The target is a type II toxin-antitoxin system VapC family toxin from an unclassified Nostoc.

Target sequence: MIGLDTNILVRYLTKDDEKQWMQAAEIIEGGEQCFVANIVLCELVWVLRNKPYQFSREEISNTIDLMLQCGSISVLQIYQMRKKILAPSP

Starting binder: NPDSSSSSMSIAELIEFIDLLLFFLEQSEDESSEMYSRFMRLAKPVQKAAVKNGVSAAEAQKAIEIGQAEPNKKSLKAMLKALKKIVEAAQ

The predicted pose of the binder on its target:
Amino acid sequence: MIGLDTNILVRYLTKDDEKQWMQAAEIIEGGEQCFVANIVLCELVWVLRNKPYQFSREEISNTIDLMLQCGSISVLQIYQMRKKILAPSP
Amino acid sequence: NPDSSSSSMSIAELIEFIDLLLFFLEQSEDESSEMYSRFMRLAKPVQKAAVKNGVSAAEAQKAIEIGQAEPNKKSLKAMLKALKKIVEAAQ
């Protein structure tokens, strides 16, 4: 089982550097199960919210949904993040 | 080409992010030094973003020092709660 770091996730999800995206895809799609720690999910949100990406709340939600669809990524913590992000703002 | 400078998060977005940190910290059963270090590392850009939004640099630093008191979950929670309170006051 491979622990995914924030940089690998950013490269894979944004595809802003083709060579690094291909390296990330080789890991994520390479057949071994991957997991994402809680703090890495938080770091990912920080990176995507800020420049150069400036993802909206909806774009963050779509990114989480994409990660949930990756069969090679362990989903429990990602599902909890989705519930937190989708909760209505008071 | 887009500007790649520091955080552009609003006060409201910072509060939401601190709440996300508290949410995952409360659920975490991992109390390793690695998890502590990563939470502390992420607290620094949050501190900088808060100061950019008008939070006192001295107050933000006092909050960070709460997390540095002991390398454990309790100190991290106290730090994040202190940061949230300071950011809310700047709203």

All structures and binding outcomes here are predictions drawn from modelled interfaces, not measurements.

## Mutant 1: S7F

S7F, applied to the starting binder, yields a looser predicted binder. Ser7, in the binder's N-terminal loop, hydrogen bonds to target Asn50. Phenylalanine has no hydroxyl to offer and rests against target Lys51 instead. Binder Met9 also loses Asn50, and binder Glu16 its salt bridge to target Arg49, suggesting that the ring unsettles its surroundings.

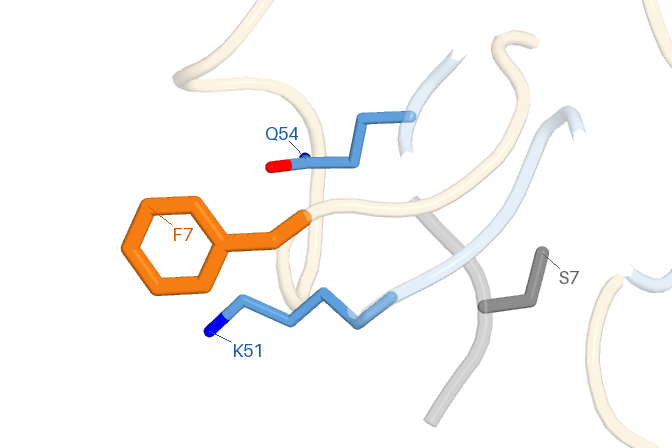
S7F near target Lys51 and Gln54, with the old binder laid onto the new pose, the old side chain gray, the new one orange and target residues blue. Only one of the repeated predictions is pictured each time, with dashes for its possible hydrogen bonds; the description keeps to bonds found in a majority of the models.

## Mutant 2: F24N

Per the model, binding after F24N moves neither up nor down. Phe24, in binder helix 1, lies against target Asn38, Cys42, Gln80 and Met81. The smaller asparagine retains only Asn38 and Cys42 and loses a backbone hydrogen bond to Asn38. Binder Phe23 picks up Met81, which may compensate. The starting design remains the running best.

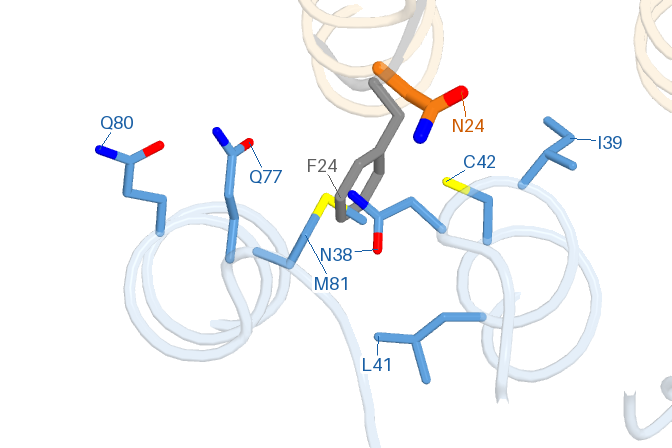
F24N with target Asn38, Leu41, Cys42, Gln80 and Met81.

## Mutant 3: S4Q+E16K

The S4Q+E16K mutation compromises predicted affinity. Glu16, in binder helix 1, forms salt bridges with target Arg49 and Arg57, whereas lysine only grazes target Lys84 and Ser89. Placing a positive charge beside these arginines is the likely cost, since the loop swap at binder position 4 removes just a faint contact with target Lys51. Neither swap is tested alone.

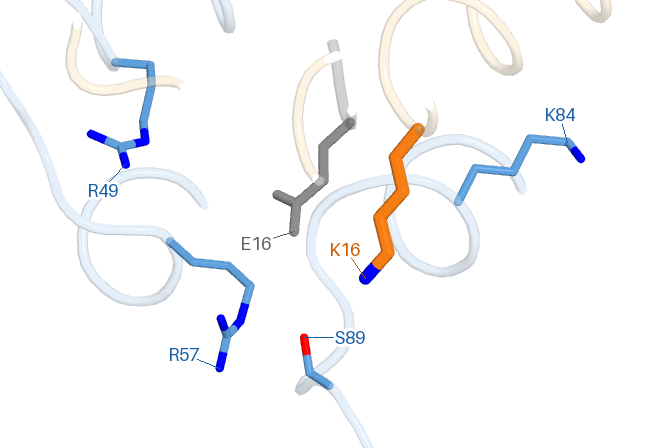
E16K with target Arg49, Arg57, Lys84 and Ser89.

## Mutant 4: P45N

Incorporating P45N is predicted to boost affinity. Both proline and asparagine at this position in binder helix 2 lie against target Trp46. Elsewhere, binder Glu13 gains packing on target Arg49 and binder Phe24 on target Leu41, while a few other contacts lapse. The contacts offer no clear explanation, though removing a proline may relax the helix. This mutant becomes the running best.

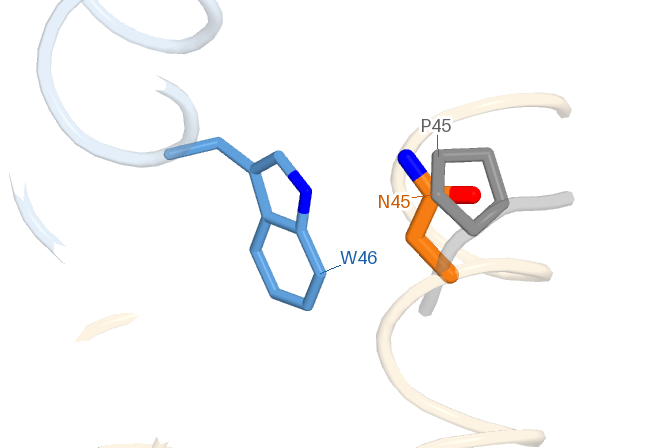
P45N beside target Trp46.

## Mutant 5: Q27N+R38K

Q27N+R38K yields a far looser binder in the prediction. Arg38, in binder helix 2, touches target Ile39 and pairs with target Glu43; lysine keeps the touch but not the salt bridge. Binder Asn27 gains a backbone hydrogen bond to target Gln77, while binder Phe24 loses its own to target Asn38. The lost bonds may contribute, but the drop cannot be assigned to either swap.

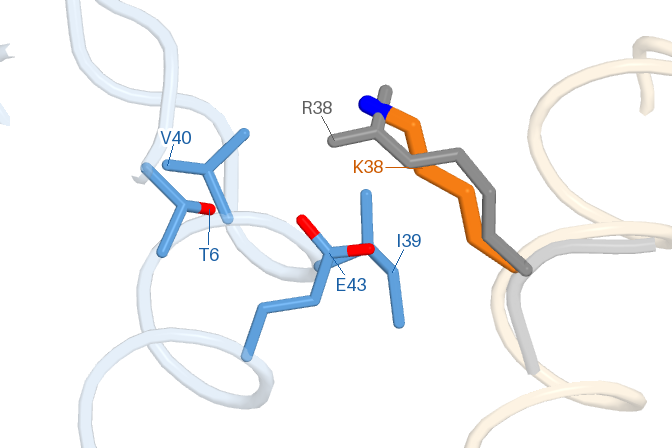
R38K with target Thr6, Ile39, Val40 and Glu43.

## Mutant 6: S28E+F39W

Modelled binding after S28E+F39W moves upward. In binder helix 2, Phe39 reaches only target Ile39, while the larger tryptophan also covers target Cys42. Binder loop position 28 merely brushes target Asn38 before and after. Fuller coverage of a nonpolar patch is therefore the more plausible cause, although it is not isolated. Both swaps enter the running best.

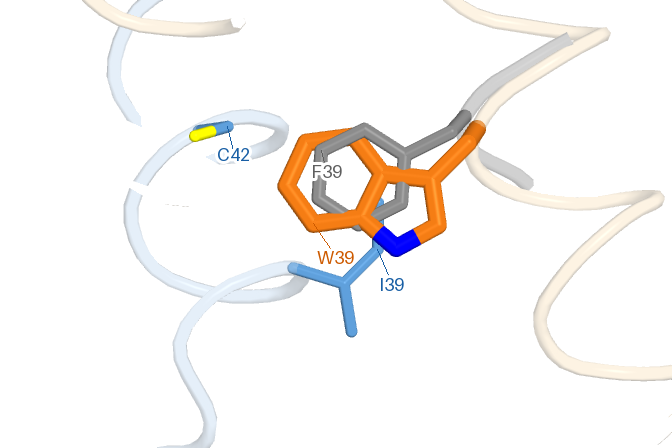
F39W with target Ile39 and Cys42.

## Mutant 7: F17L+L20A+F23A+L42V

The F17L+L20A+F23A+L42V mutation severely compromises predicted affinity, and the model can no longer place the binder reliably. Binder Phe17 and Leu42 had together covered target Cys42, Glu43, Val45 and Trp46, while binder Leu20 and Phe23 extended the interface to target Gln80, Met81 and Lys84. Every swap shrinks a hydrophobic side chain, so the combination probably hollows out the binding face.

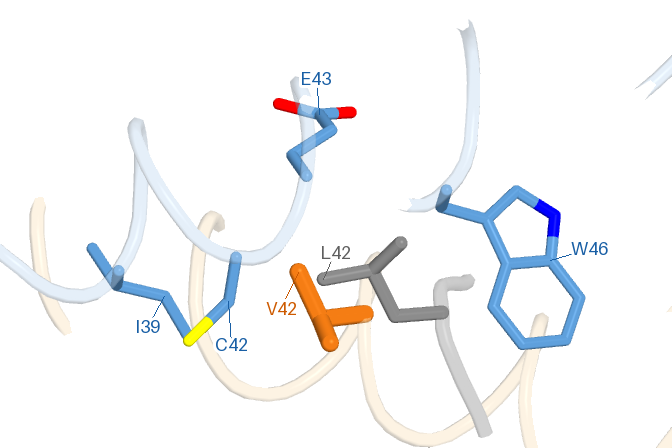
L42V with target Ile39, Cys42, Glu43 and Trp46.

## Mutant 8: S5V+S6E+S10N+F24M

Incorporating S5V+S6E+S10N+F24M is expected to boost affinity. In the binder's loop, Ser5 had no stable contact, but valine settles against target Trp46, Val47 and Asn50. Binder Glu6 lies along target Lys51 with a hydrogen bond between their backbones, and binder Pro2 now engages target Glu43 and Trp46. Binder position 10 stays off the interface.

In binder helix 1, Met24 keeps most of the phenylalanine's packing, gives up target Gln77 and makes a backbone hydrogen bond to target Asn38. A better anchored loop may explain the gain, but individual contributions are unresolved. All four swaps are carried forward.

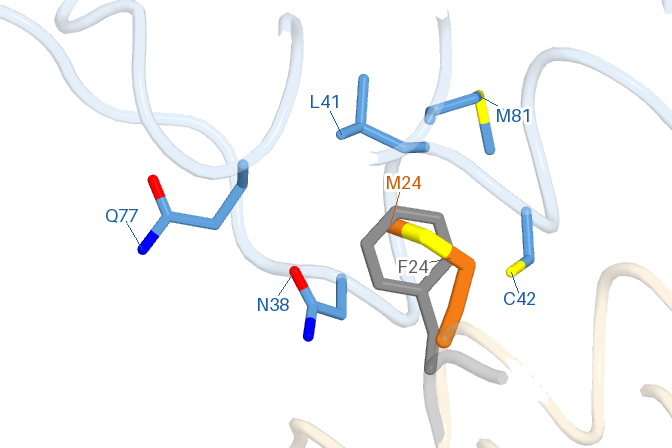
F24M with target Asn38, Leu41, Cys42, Gln77 and Met81.

## Mutant 9: D19E+F23Q

D19E+F23Q yields a looser predicted binder than the running best. In binder helix 1, Phe23 lies across target Gln80 and Lys84. Glutamine keeps Lys84 but trades packing on Gln80 for a hydrogen bond to its backbone. Binder position 19 only skims Lys84 with either acid, so the new bond seems a poor substitute for the ring, although the swaps are not separated.

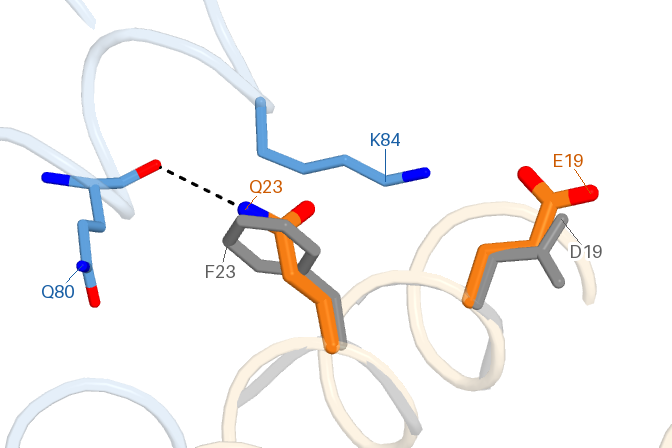
F23Q and D19E with target Gln80 and Lys84.

## Mutant 10: F23Y+R38S

Per the model, binding after F23Y+R38S holds roughly level, and the running best stands. Binder Tyr23 preserves the ring's packing on target Gln80 and Lys84 and adds a hydrogen bond to the Gln80 backbone. Binder Ser38 touches target Ile39 but forfeits the arginine's salt bridges to target Asp5 and Glu43. Either the effects cancel or those bridges matter little, which cautions against blaming mutant 5 on its lost bridge alone.

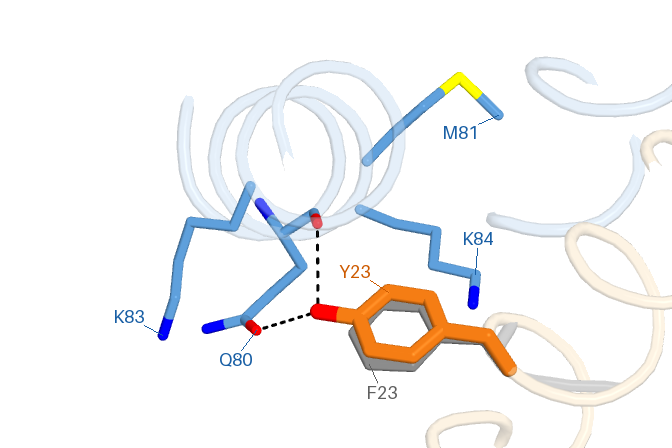
F23Y with target Gln80, Met81, Lys83 and Lys84.

## Mutant 11: V5A+L22I+N45H+E65A

The V5A+L22I+N45H+E65A mutation spares predicted affinity and is not carried forward. Binder Ala5 only brushes the target Trp46, Val47 and Asn50 that valine packed against, and binder Pro2 loses its backbone hydrogen bond to Trp46. Binder His45 meets Trp46 as asparagine did, and binder positions 22 and 65 make no lasting target contact. Valine's snug fit thus appears dispensable, at least in this combination.

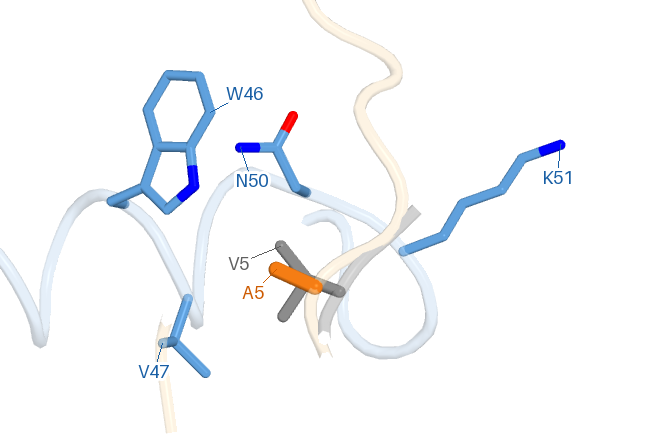
V5A with target Trp46, Val47, Asn50 and Lys51.

## Mutant 12: M9V+L14K+W39Y+L42M

Incorporating M9V+L14K+W39Y+L42M is predicted to reduce affinity. Binder Met9 lay against target Trp46, Arg49 and Asn50; the shorter valine holds none of them, and binder Pro2 and Val5 also let go of Trp46. Binder Lys14 still meets Trp46 but brings a charge to it. In binder helix 2, Tyr39 loses target Asn38 and Cys42, and Met42 loses target Ile39 and Cys42. Any of these changes could contribute.

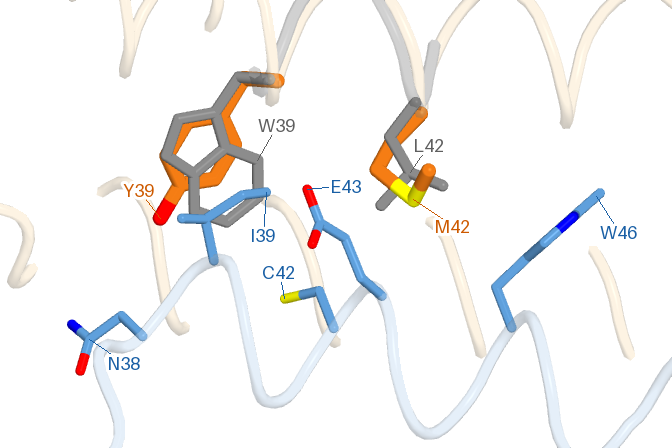
L42M and W39Y with target Asn38, Ile39, Cys42, Glu43 and Trp46.

## Mutant 13: M35I

M35I yields a binder predicted to be equivalent to the running best, which is retained. Met35, in binder helix 2, packs against target Ile39, and the shorter, branched isoleucine scarcely reaches it. No other contact changes, suggesting that this one adds little while binder Trp39 and Leu42 cover the same residue.

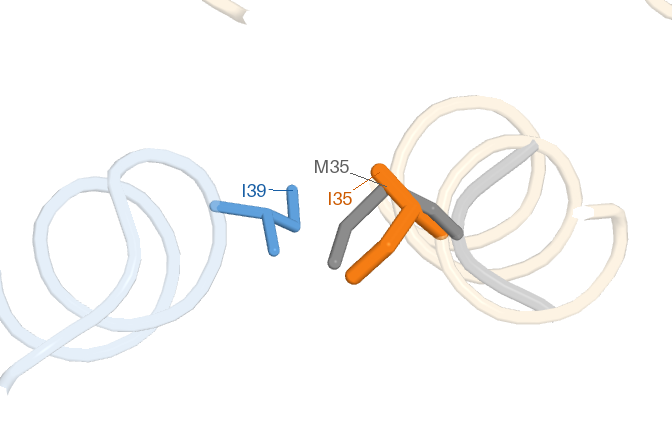
M35I beside target Ile39.

## Mutant 14: M9R

Computed binding after M9R moves downward. Arginine loses the methionine's packing on target Trp46, Arg49 and Asn50, along with the backbone hydrogen bond to Asn50. As in mutant 12, binder Pro2 and Val5 come away from Trp46. With neither valine nor arginine holding this site, its long, uncharged side chain appears to help pin the whole loop.

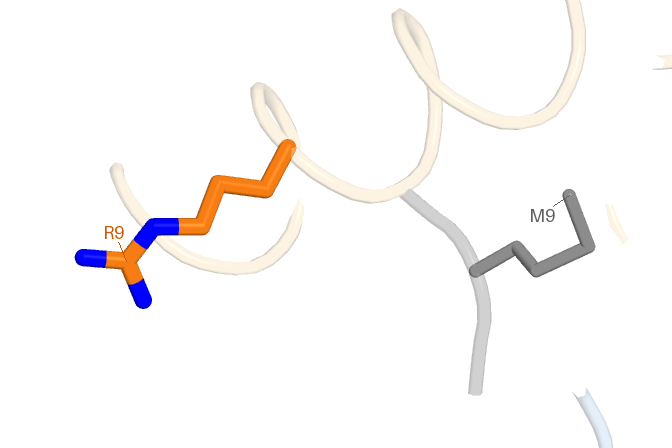
M9R with the old binder laid onto the new pose and no target residue near enough to draw.

## Mutant 15: E6Q+M24L+R38L+N45D

The E6Q+M24L+R38L+N45D mutation compromises modelled affinity. Binder Gln6 keeps the backbone bond to target Lys51 but not the packing, and binder Leu24 falls short of target Leu41 and Met81. Binder Leu38 exchanges the salt bridges to target Asp5 and Glu43 for contact with target Ile39. Binder Asp45 still meets target Trp46, but binder Pro2 and Val5 lose it. The decline may reflect several small losses together.

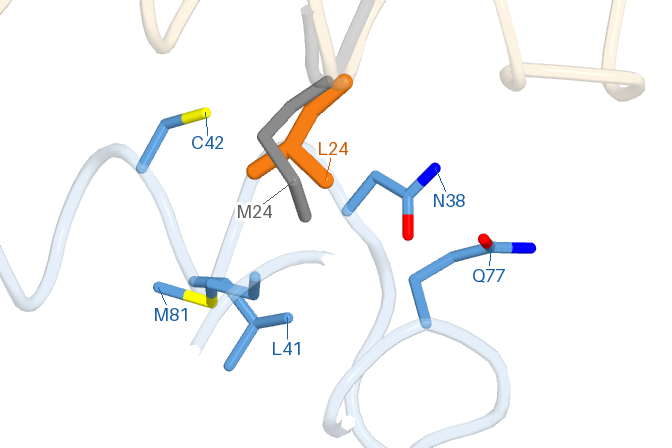
M24L with target Asn38, Leu41, Cys42, Gln77 and Met81.

## Mutant 16: L21K

Incorporating L21K is predicted to reduce affinity sharply, leaving no trustworthy bound arrangement. Leu21, in binder helix 1, packs against target Cys42 in the middle of the nonpolar patch. Lysine would probably bury a charge there, at the cost of shedding its water, and might also disturb the packing of the binder's helices.

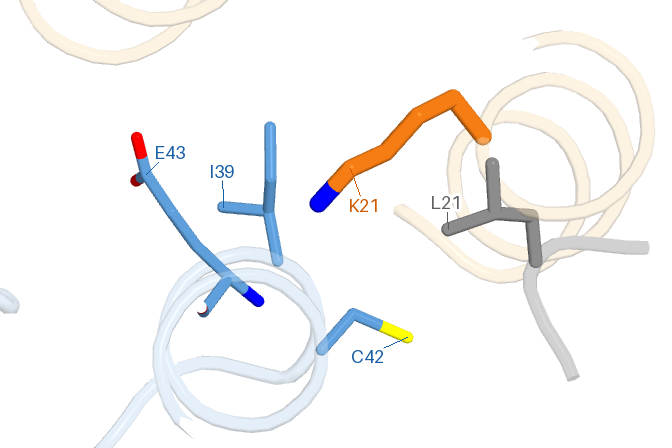
L21K with target Ile39, Cys42 and Glu43.

## Mutant 17: L20F

L20F yields a looser predicted binder. Leu20, in binder helix 1, fits among target Val45, Met81 and Lys84. Phenylalanine keeps Val45 and Met81 but exchanges Lys84 for target Cys42. Both side chains are hydrophobic, so the bulkier, flat ring probably suits the shape of this site less well.

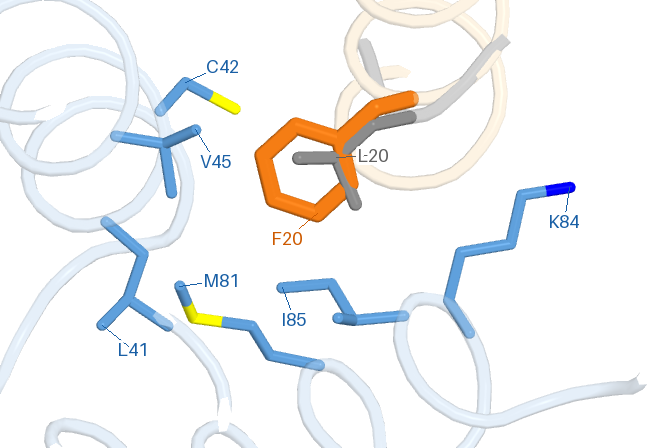
L20F with target Leu41, Cys42, Val45, Met81, Lys84 and Ile85.

## Final design and target preferences

The best design overall is mutant 8, which carries S5V+S6E+S10N+F24M+S28E+F39W+P45N. It is predicted to bind far better than the starting design, with a confidently modelled interface.

Final binder: NPDSVESSMNIAELIEFIDLLLFMLEQEEDESSEMYSRWMRLAKNVQKAAVKNGVSAAEAQKAIEIGQAEPNKKSLKAMLKALKKIVEAAQ

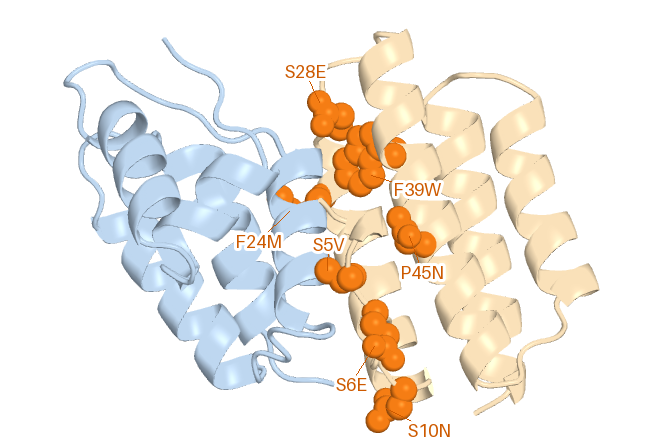
The final complex, with the target pale blue, the binder pale orange and side chains that differ from the start as orange spheres.

The predictions favor hydrophobic coverage of target Ile39, Cys42, Val45 and Trp46, supplied by binder Leu14, Phe17, Leu21, Trp39 and Leu42. Toward target Gln80, Met81 and Lys84, they favor leucine over phenylalanine at binder position 20 and an aromatic ring at 23. In the binder's loop, they favor Met9 against target Trp46, Arg49 and Asn50, and serine over phenylalanine at position 7. Acidic side chains at binder positions 13 and 16 complement target Arg49 and Arg57, and asparagine is preferred to proline at binder position 45.

Binder positions 5, 24 and 35 tolerate some substitution, and the salt bridges of binder Arg38 can be lost in at least one combination. The changes to avoid, on these predictions, are a positive charge at binder position 9, 21 or probably 16, and shrinking several of the central hydrophobic side chains at once.